A minibinder against a thiamine pyrophosphate enzyme TPP-binding domain-containing protein

The binder covers a surface of this TPP-binding domain-containing protein where an exposed strand edge, the loop leading into it and a neighbouring helix meet. The strand offers backbone hydrogen bonds, and beside it lies a largely nonpolar patch rimmed with charged residues.

Target sequence: MTSENSKEFSLLSKGHSMCGGCSVAVAMNLISRAAPKDIIISCATSCLEVTTSMYPDTAWNVPWIHAAFETASSVASGVEAGTERLGKDWKILAIAGDGGTFDIGFQSLSGMLERGHKVTQVCLDNEQYANTGCQRSSATPYGASTTTSPSGKASIGNTTFKKPIVEIAAAHDIPYAASASIAYPQDLIRKMKIAFEKQPSFVHIHCPCTTGWKFDTSQTINIAKLAVETGMWALFEIEDGQFKITKRIENKKPIEEYLKTQGRFKHLMKNKDEIKKIQEHVNKAWKKYEMKEQNKC

Starting binder, 81 residues: SRRLDIYVYDDRTKETELLIVDLGETEKVREVIEILQAWLEDYLAGGEPAEVRVLKETERELIVELERESGHRFIITFELN

Folding the sequences together gives this model.
Amino acid sequence: MTSENSKEFSLLSKGHSMCGGCSVAVAMNLISRAAPKDIIISCATSCLEVTTSMYPDTAWNVPWIHAAFETASSVASGVEAGTERLGKDWKILAIAGDGGTFDIGFQSLSGMLERGHKVTQVCLDNEQYANTGCQRSSATPYGASTTTSPSGKASIGNTTFKKPIVEIAAAHDIPYAASASIAYPQDLIRKMKIAFEKQPSFVHIHCPCTTGWKFDTSQTINIAKLAVETGMWALFEIEDGQFKITKRIENKKPIEEYLKTQGRFKHLMKNKDEIKKIQEHVNKAWKKYEMKEQNKC
Amino acid sequence: SRRLDIYVYDDRTKETELLIVDLGETEKVREVIEILQAWLEDYLAGGEPAEVRVLKETERELIVELERESGHRFIITFELN
Repeated sequence: MTSENSKEFSLLSKGHSMCGGCSVAVAMNLISRAAPKDIIISCATSCLEVTTSMYPDTAWNVPWIHAAFETASSVASGVEAGTERLGKDWKILAIAGDGGTFDIGFQSLSGMLERGHKVTQVCLDNEQYANTGCQRSSATPYGASTTTSPSGKASIGNTTFKKPIVEIAAAHDIPYAASASIAYPQDLIRKMKIAFEKQPSFVHIHCPCTTGWKFDTSQTINIAKLAVETGMWALFEIEDGQFKITKRIENKKPIEEYLKTQGRFKHLMKNKDEIKKIQEHVNKAWKKYEMKEQNKC
Repeated sequence: SRRLDIYVYDDRTKETELLIVDLGETEKVREVIEILQAWLEDYLAGGEPAEVRVLKETERELIVELERESGHRFIITFELN
């Protein structure tokens, strides 16, 4: 029985409510291509820890601290302070999912950014709590069905729009904050390189989750591309306070093209008013991004 | 790949917490331990003056006692496996 690669992916789904492991593994491989040799990782308990412990560890042969779900940023802050006290030249990377970034872990992130610790924090955003049953998080899109915000006759699913976490991070006056996508690997690698050089920094990476979003794993990259091509996931960076759109889409696809690919939005496809509300939110967000990029220096 | 286990014993609660670190293939294992030690000593001091003593040091084990000025004590054990 040959089992090395295909069995490991199969094992990754066992016993956990994980997103499709491919998107997280792709993100980590791309980050590793930007990372320096002397790097210490503080990783929150998440689907990433389960995935990397079983399969992609060979791409990361660096010290890896297994932090509690909410503490990745605070552990990284302390480690960074230790490197400064000892005069050691190590980069510190904090990694968390959306729950460990948007929700319970936000206080630690904000404290780290405000104090100016030379840490890069990455959010691997699969838009839910994938490890514990695909519950709603503050990263979950409006109208998405999750186990804690289910859809039905009386409810469209999640009733809030995603928190603008990159802009919130940038409001701490940090040198670098960016969004990224596994569908644009060279952009992601470039942003991660800048982030490691200009700390504290924050990078928000879109990680489609097969299980939680209910789509075929073969569609992972296509869905990530559609998120960008529809404008649902904007690619931008904020470097030294300067906002720059890093991928322009001249003729954005209607958001229906993205929504229809995922079972979590299936109930919306016959509800024109809710689709219109989502489209208007995306249009408004892009008007804001374009205004921010038009510089007034 | 080597594993570093860090045990933190709190003398008031009588509880021990475990922090697991995968060291990967770094050649700078001692430097990583020194960084983590500096972090934990500062963290466990809790904003108080504290005294730090090395109780044991071998190739595979480092045991450190931290005592806050208030008398609150911690034992930190670094163990290579």

Every structure here, like every gain, loss or lack of change, is a computed estimate rather than a measurement.

In the starting design, the binder's second strand pairs with the target's strand edge at Trp64 and His66. The following binder loop passes target Asn61 and Pro63, and the binder's first helix lies against the target helix and Trp90. Each mutant is made from the running best, initially this design, and compared with it.

The first mutant changes binder leucine 19 to methionine, glutamate 25 to glycine and leucine 44 to valine. Leu19 rests on target Ile65, Glu25 lies against target Asn61 and bonds to its backbone, and Leu44 has no lasting contact. The mutant ranks better and becomes the running best. Met19 still meets Ile65 and Gly25 still bonds to Asn61, although binder Glu41 loses its salt bridge to target Arg85. Glycine may ease the turn of the loop, but the three effects cannot be separated here.

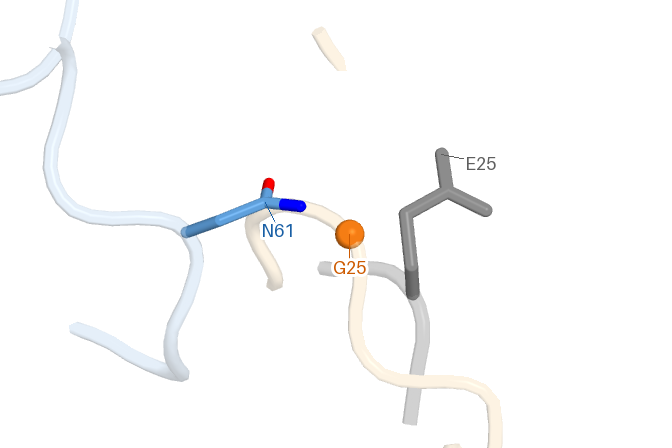
Glutamate 25 to glycine beside target Asn61, with the old side chain in gray, the new residue in orange and the target in blue. Dashes in these pictures mark polar contacts in a single prediction; the text goes by what most predictions agree on, which may be fewer bonds.

Binder tyrosine 43 to arginine alters a helix residue with no regular partner on the target. Predicted affinity falls, and Tyr43 stays. Arginine finds no partner either, and a shift of binder Ile35 from target Gly82 to Ile40 does not clearly explain the loss.

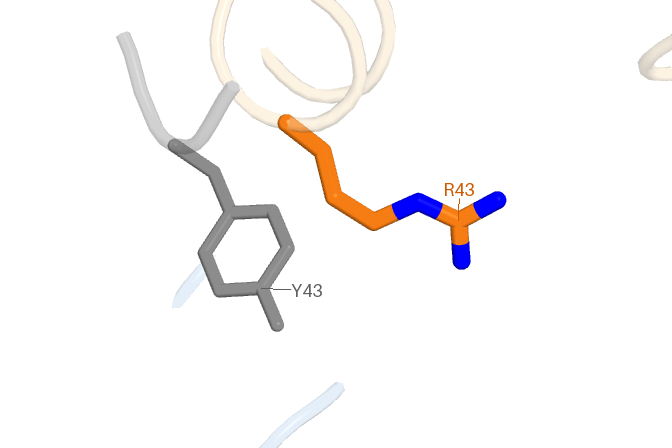
Tyrosine 43 to arginine, with no target residue near enough to draw.

In the binder loop, threonine 26 to leucine replaces a side chain resting on target Pro63. This mutant underperforms in silico and is dropped. Leucine keeps the contact, and binder Val21 and Asp22 even gain packing against target Pro63 and His66, respectively. The loop may prefer a smaller, polar residue, and added contacts evidently need not improve a design.

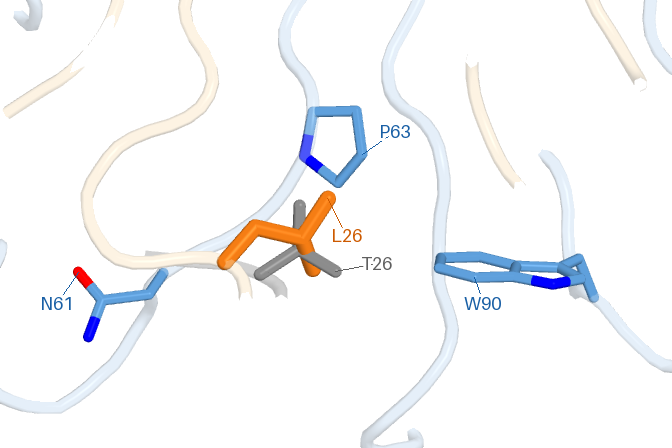
Threonine 26 to leucine near target Asn61, Pro63 and Trp90.

The next mutant combines binder aspartate 22 to asparagine, glycine 25 to valine and glutamate 31 to arginine. The backbones of Asp22 and Gly25 bond to target Trp64 and Asn61, while Glu31 lies against target Lys88 and hydrogen-bonds to Trp90. It ranks far worse and is discarded. The binder can no longer be placed reliably on the target. Valine could strain the loop, or arginine could repel Lys88, but no single mutation can be blamed.

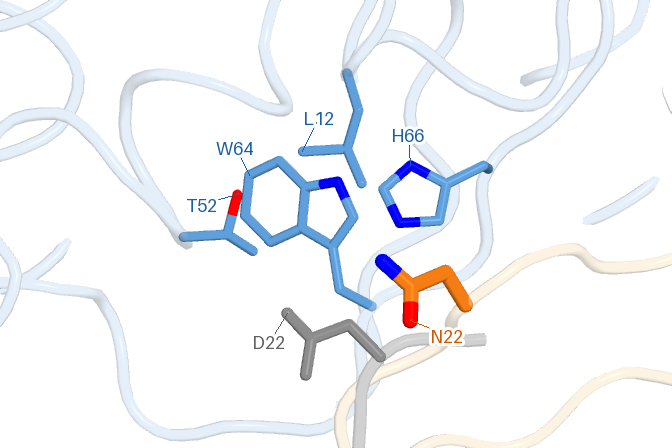
Aspartate 22 to asparagine, laid onto the earlier design's pose, with target Leu12, Thr52, Trp64 and His66.

Binder aspartate 22 to proline changes only the residue whose backbone pairs with target Trp64. The predicted effect is negative, so Asp22 remains. Proline preserves that bond and nestles against target Thr58 and Trp64, but binder Ile20 loses its backbone bond and packing with target His66, and binder Met19 leaves target Ile65. The rigid ring probably distorts the strand and loosens the pairing farther along.

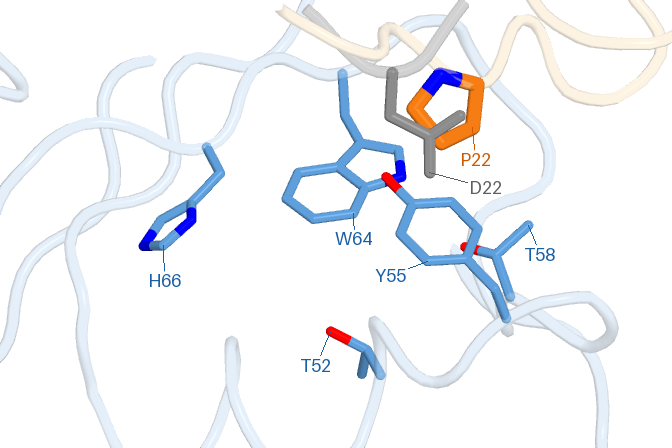
Aspartate 22 to proline among target Thr52, Tyr55, Thr58, Trp64 and His66.

Binder leucine 23 to tryptophan comes with isoleucine 35 to phenylalanine. Leu23 only grazes target Val62 and Pro63, whereas Ile35 sits among target Gly82, Thr83, Lys88 and Trp90. Predicted affinity falls sharply, and neither mutation is kept. No dependable arrangement of the complex emerges. Both side chains grow, so crowding at either site is plausible.

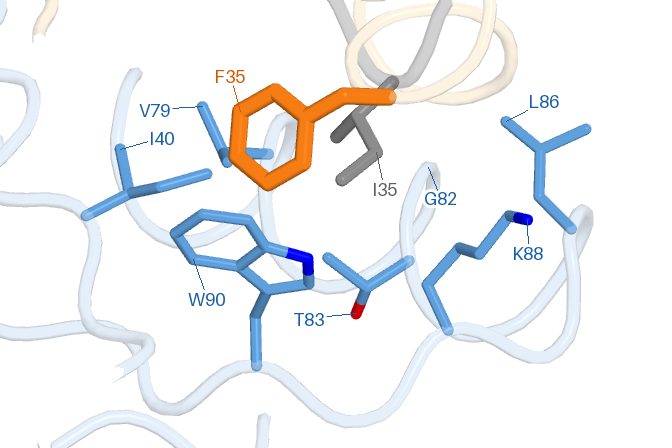
Isoleucine 35 to phenylalanine, laid onto the earlier design's pose, with target residues including Gly82, Thr83, Lys88 and Trp90.

Binder tryptophan 39 to tyrosine exchanges the ring covering Val75, Gly78 and Val79 on the target helix. The mutant outperforms the running best in silico and replaces it. Tyrosine covers the same residues, while binder Ile35 loses contact with target Gly82 and binder Ala38 loses a backbone hydrogen bond to target Arg85. A helical glycine leaves a shallow hollow suited to a flat ring, and the smaller ring may fit it better, though the contacts alone do not show this.

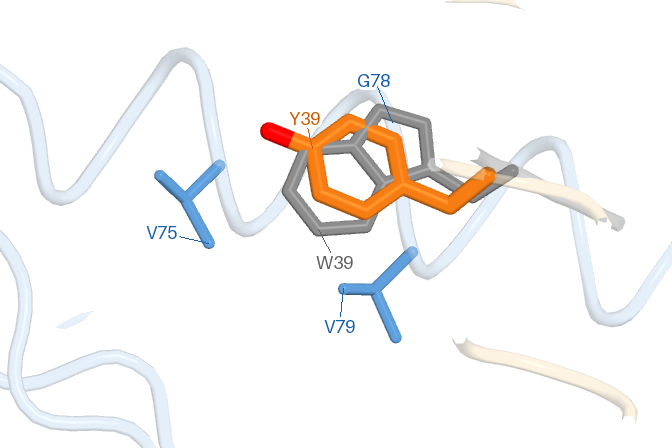
Tryptophan 39 to tyrosine against target Val75, Gly78 and Val79.

Binder glycine 25 to glutamate and tyrosine 39 to tryptophan restore two starting residues. Gly25 bonds to target Asn61, and Tyr39 covers the patch around target Gly78. The pair ranks far worse and is set aside. Glu25 bonds to the Asn61 backbone, Trp39 covers the same patch, and the contacts just lost by binder Ile35 and Ala38 return. The drop seems larger than undoing the tyrosine alone would give, which suggests that Gly25 also contributes.

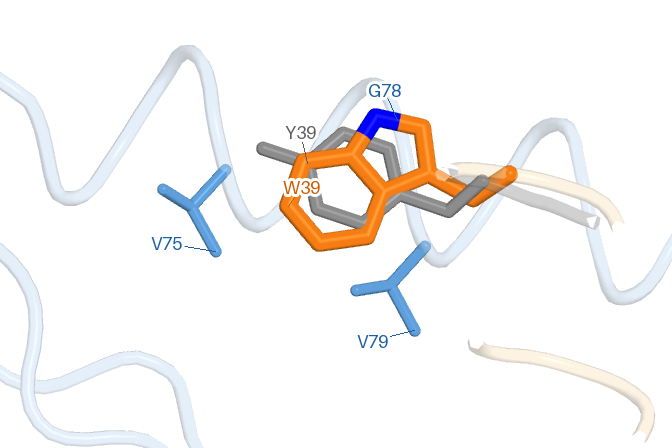
Tyrosine 39 to tryptophan against target Val75, Gly78 and Val79.

Another mutant takes binder glycine 25 to tyrosine and isoleucine 35 to tyrosine. The glycine bonds to target Asn61, and the isoleucine contacts target Thr83, Lys88 and Trp90. The predicted effect is strongly negative, and the running best stands. Once more the binder's placement is uncertain. Both mutants with an aromatic ring at position 35 behave this way, hinting at limited room, but each carries a second mutation.

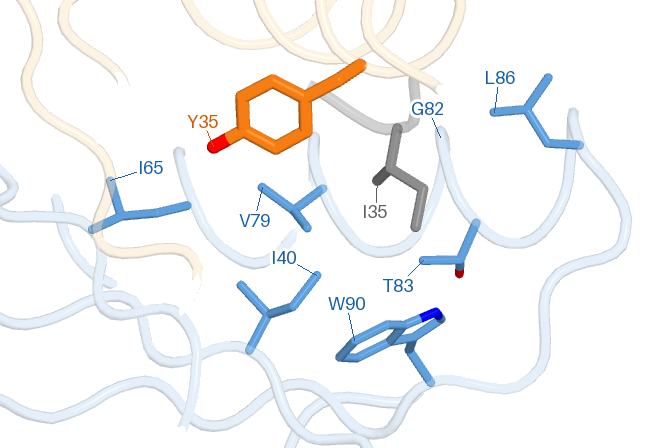
Isoleucine 35 to tyrosine, laid onto the earlier design's pose, with target residues including Ile40, Val79, Thr83 and Trp90.

Binder leucine 23 to valine is paired with aspartate 42 to tryptophan. Leu23 brushes target Val62 and Pro63, and Asp42 forms a salt bridge with target Arg85. The mutant underperforms by a wide margin in silico and is not retained. Val23 has no stable contact, and Trp42 merely skims Arg85. Losing the charge pair is a likely cost, although the shorter residue at 23 may share responsibility.

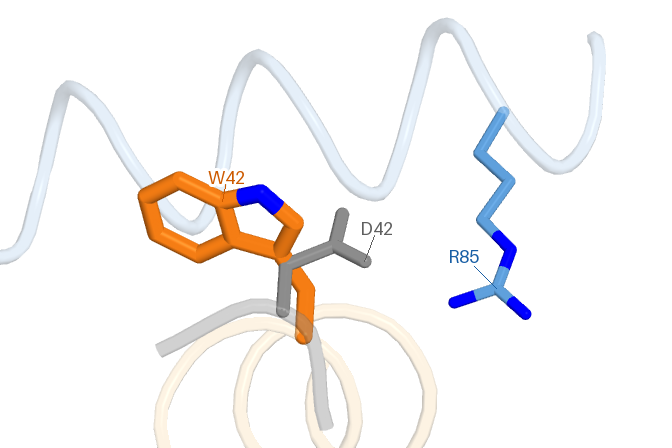
Aspartate 42 to tryptophan beside target Arg85.

Next come binder glutamate 34 to aspartate and glutamate 79 to glutamine. Glu34 lightly touches target Leu86, while Glu79, on the binder's fifth strand, has no persistent contact. Predicted affinity rises, and both mutations join the running best. Asp34 touches Leu86 just as lightly and Gln79 gains no partner, so the contacts do not explain the gain.

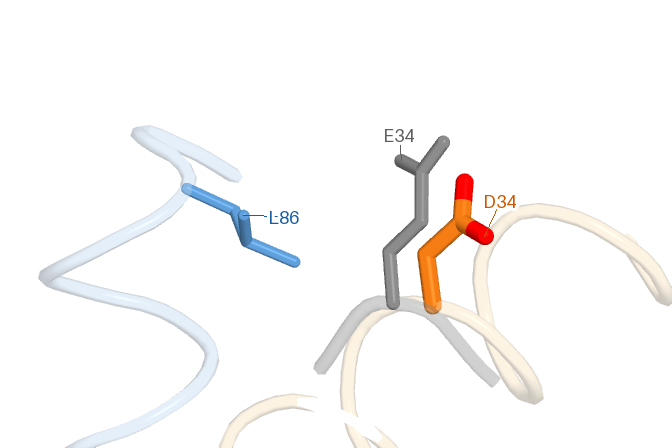
Glutamate 34 to aspartate beside target Leu86.

Binder lysine 14 to arginine preserves the charge at a second-strand position that does not engage the target. The mutant ranks far worse, and Lys14 stays. Arginine makes no lasting contact either, leaving this large effect unexplained.

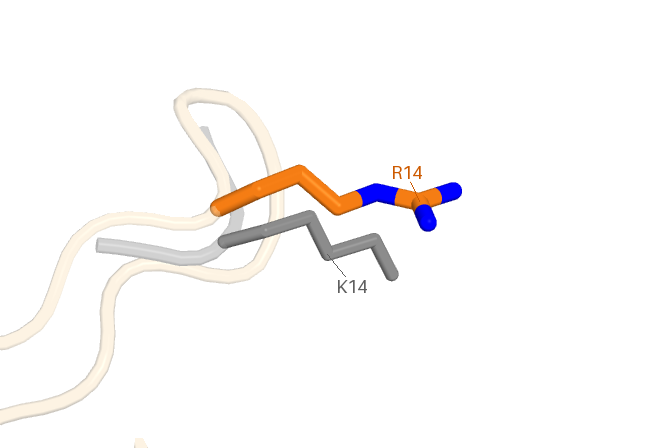
Lysine 14 to arginine, with no target residue within drawing distance.

On the binder's first strand, arginine 2 to glutamine removes a charge that has no steady target partner. Predicted affinity is essentially unchanged, and the running best keeps Arg2. Glutamine is likewise unengaged, consistent with a position that matters little to recognition.

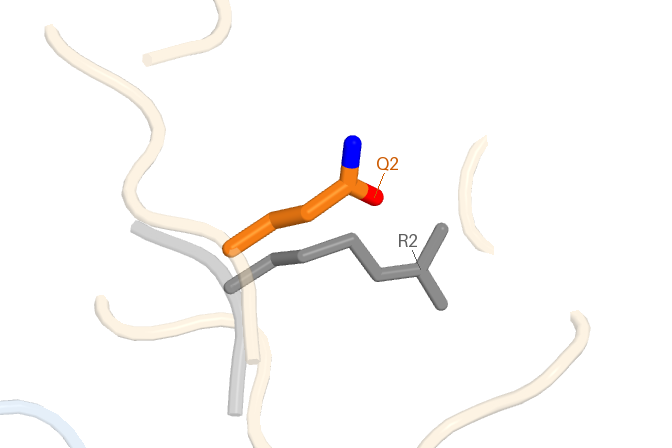
Arginine 2 to glutamine, with no target residue close enough to show.

Binder leucine 23 to phenylalanine enlarges the side chain that grazes target Val62 and Pro63. The predicted effect is negative, and leucine is retained. Phenylalanine does settle against Pro63, but accommodating the ring may cost more than the contact returns. Leucine may simply fit best, since the mutants containing tryptophan or valine here also rank lower.

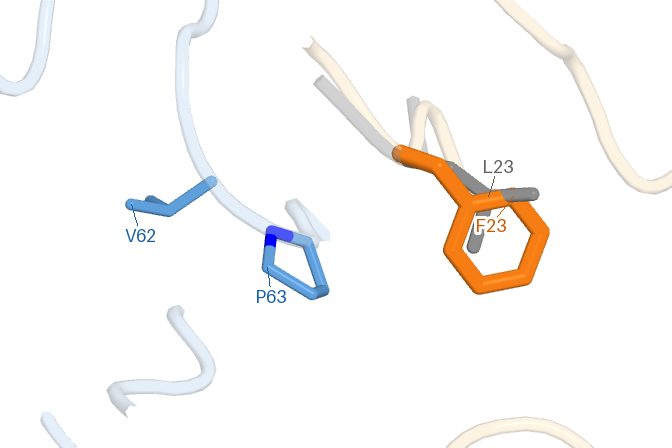
Leucine 23 to phenylalanine beside target Val62 and Pro63.

Binder threonine 58 to valine and threonine 77 to isoleucine alter a loop and the fifth strand, at sites without regular target contact. The mutant ranks worse and is dropped. Neither new residue engages the target, so the interface offers no explanation.

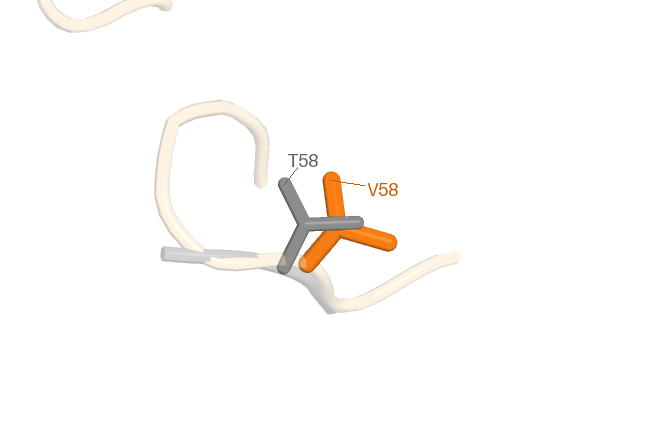
Binder threonine 58 to valine, with no target residue near enough to appear.

The overall best is therefore the design carrying Met19, Gly25, Asp34, Tyr39, Val44 and Gln79. It ranks far better than the start, and its interface is predicted with confidence.

Final binder: SRRLDIYVYDDRTKETELMIVDLGGTEKVREVIDILQAYLEDYVAGGEPAEVRVLKETERELIVELERESGHRFIITFQLN

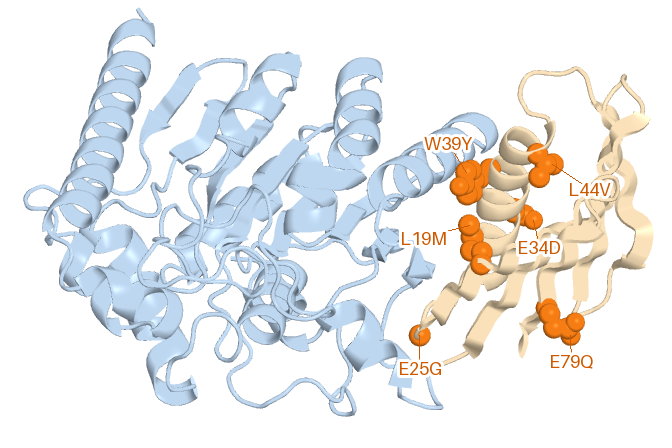
The whole final complex, with the target in pale blue, the binder in pale orange and the side chains that differ from the start as orange spheres.

Against this target, the predictions favor a regular binder strand, with the backbones of Ile20 and Asp22 paired to target His66 and Trp64, and nonpolar side chains at 19 and 21 on target Ile65. In the binder loop they favor threonine at 26 against target Pro63 and, probably, glycine at 25 beside target Asn61. The preferred binder helix sets aliphatic Val32 and Ile35 against target Trp90, and tyrosine rather than tryptophan at 39 over target Gly78. At the rim, binder Lys28 and Asp42 complement the charges of target Asp38 and Arg85, while binder Glu31 hydrogen-bonds to target Trp90.

On the binder, the predictions disfavor proline at 22, phenylalanine at 23 and leucine at 26, and, for reasons the contacts do not reveal, arginine at 14 or 43. Less certainly, because the mutations come in combinations, they also argue against aromatic rings at 35, larger residues at 25 and loss of the negative charge at 31 or 42.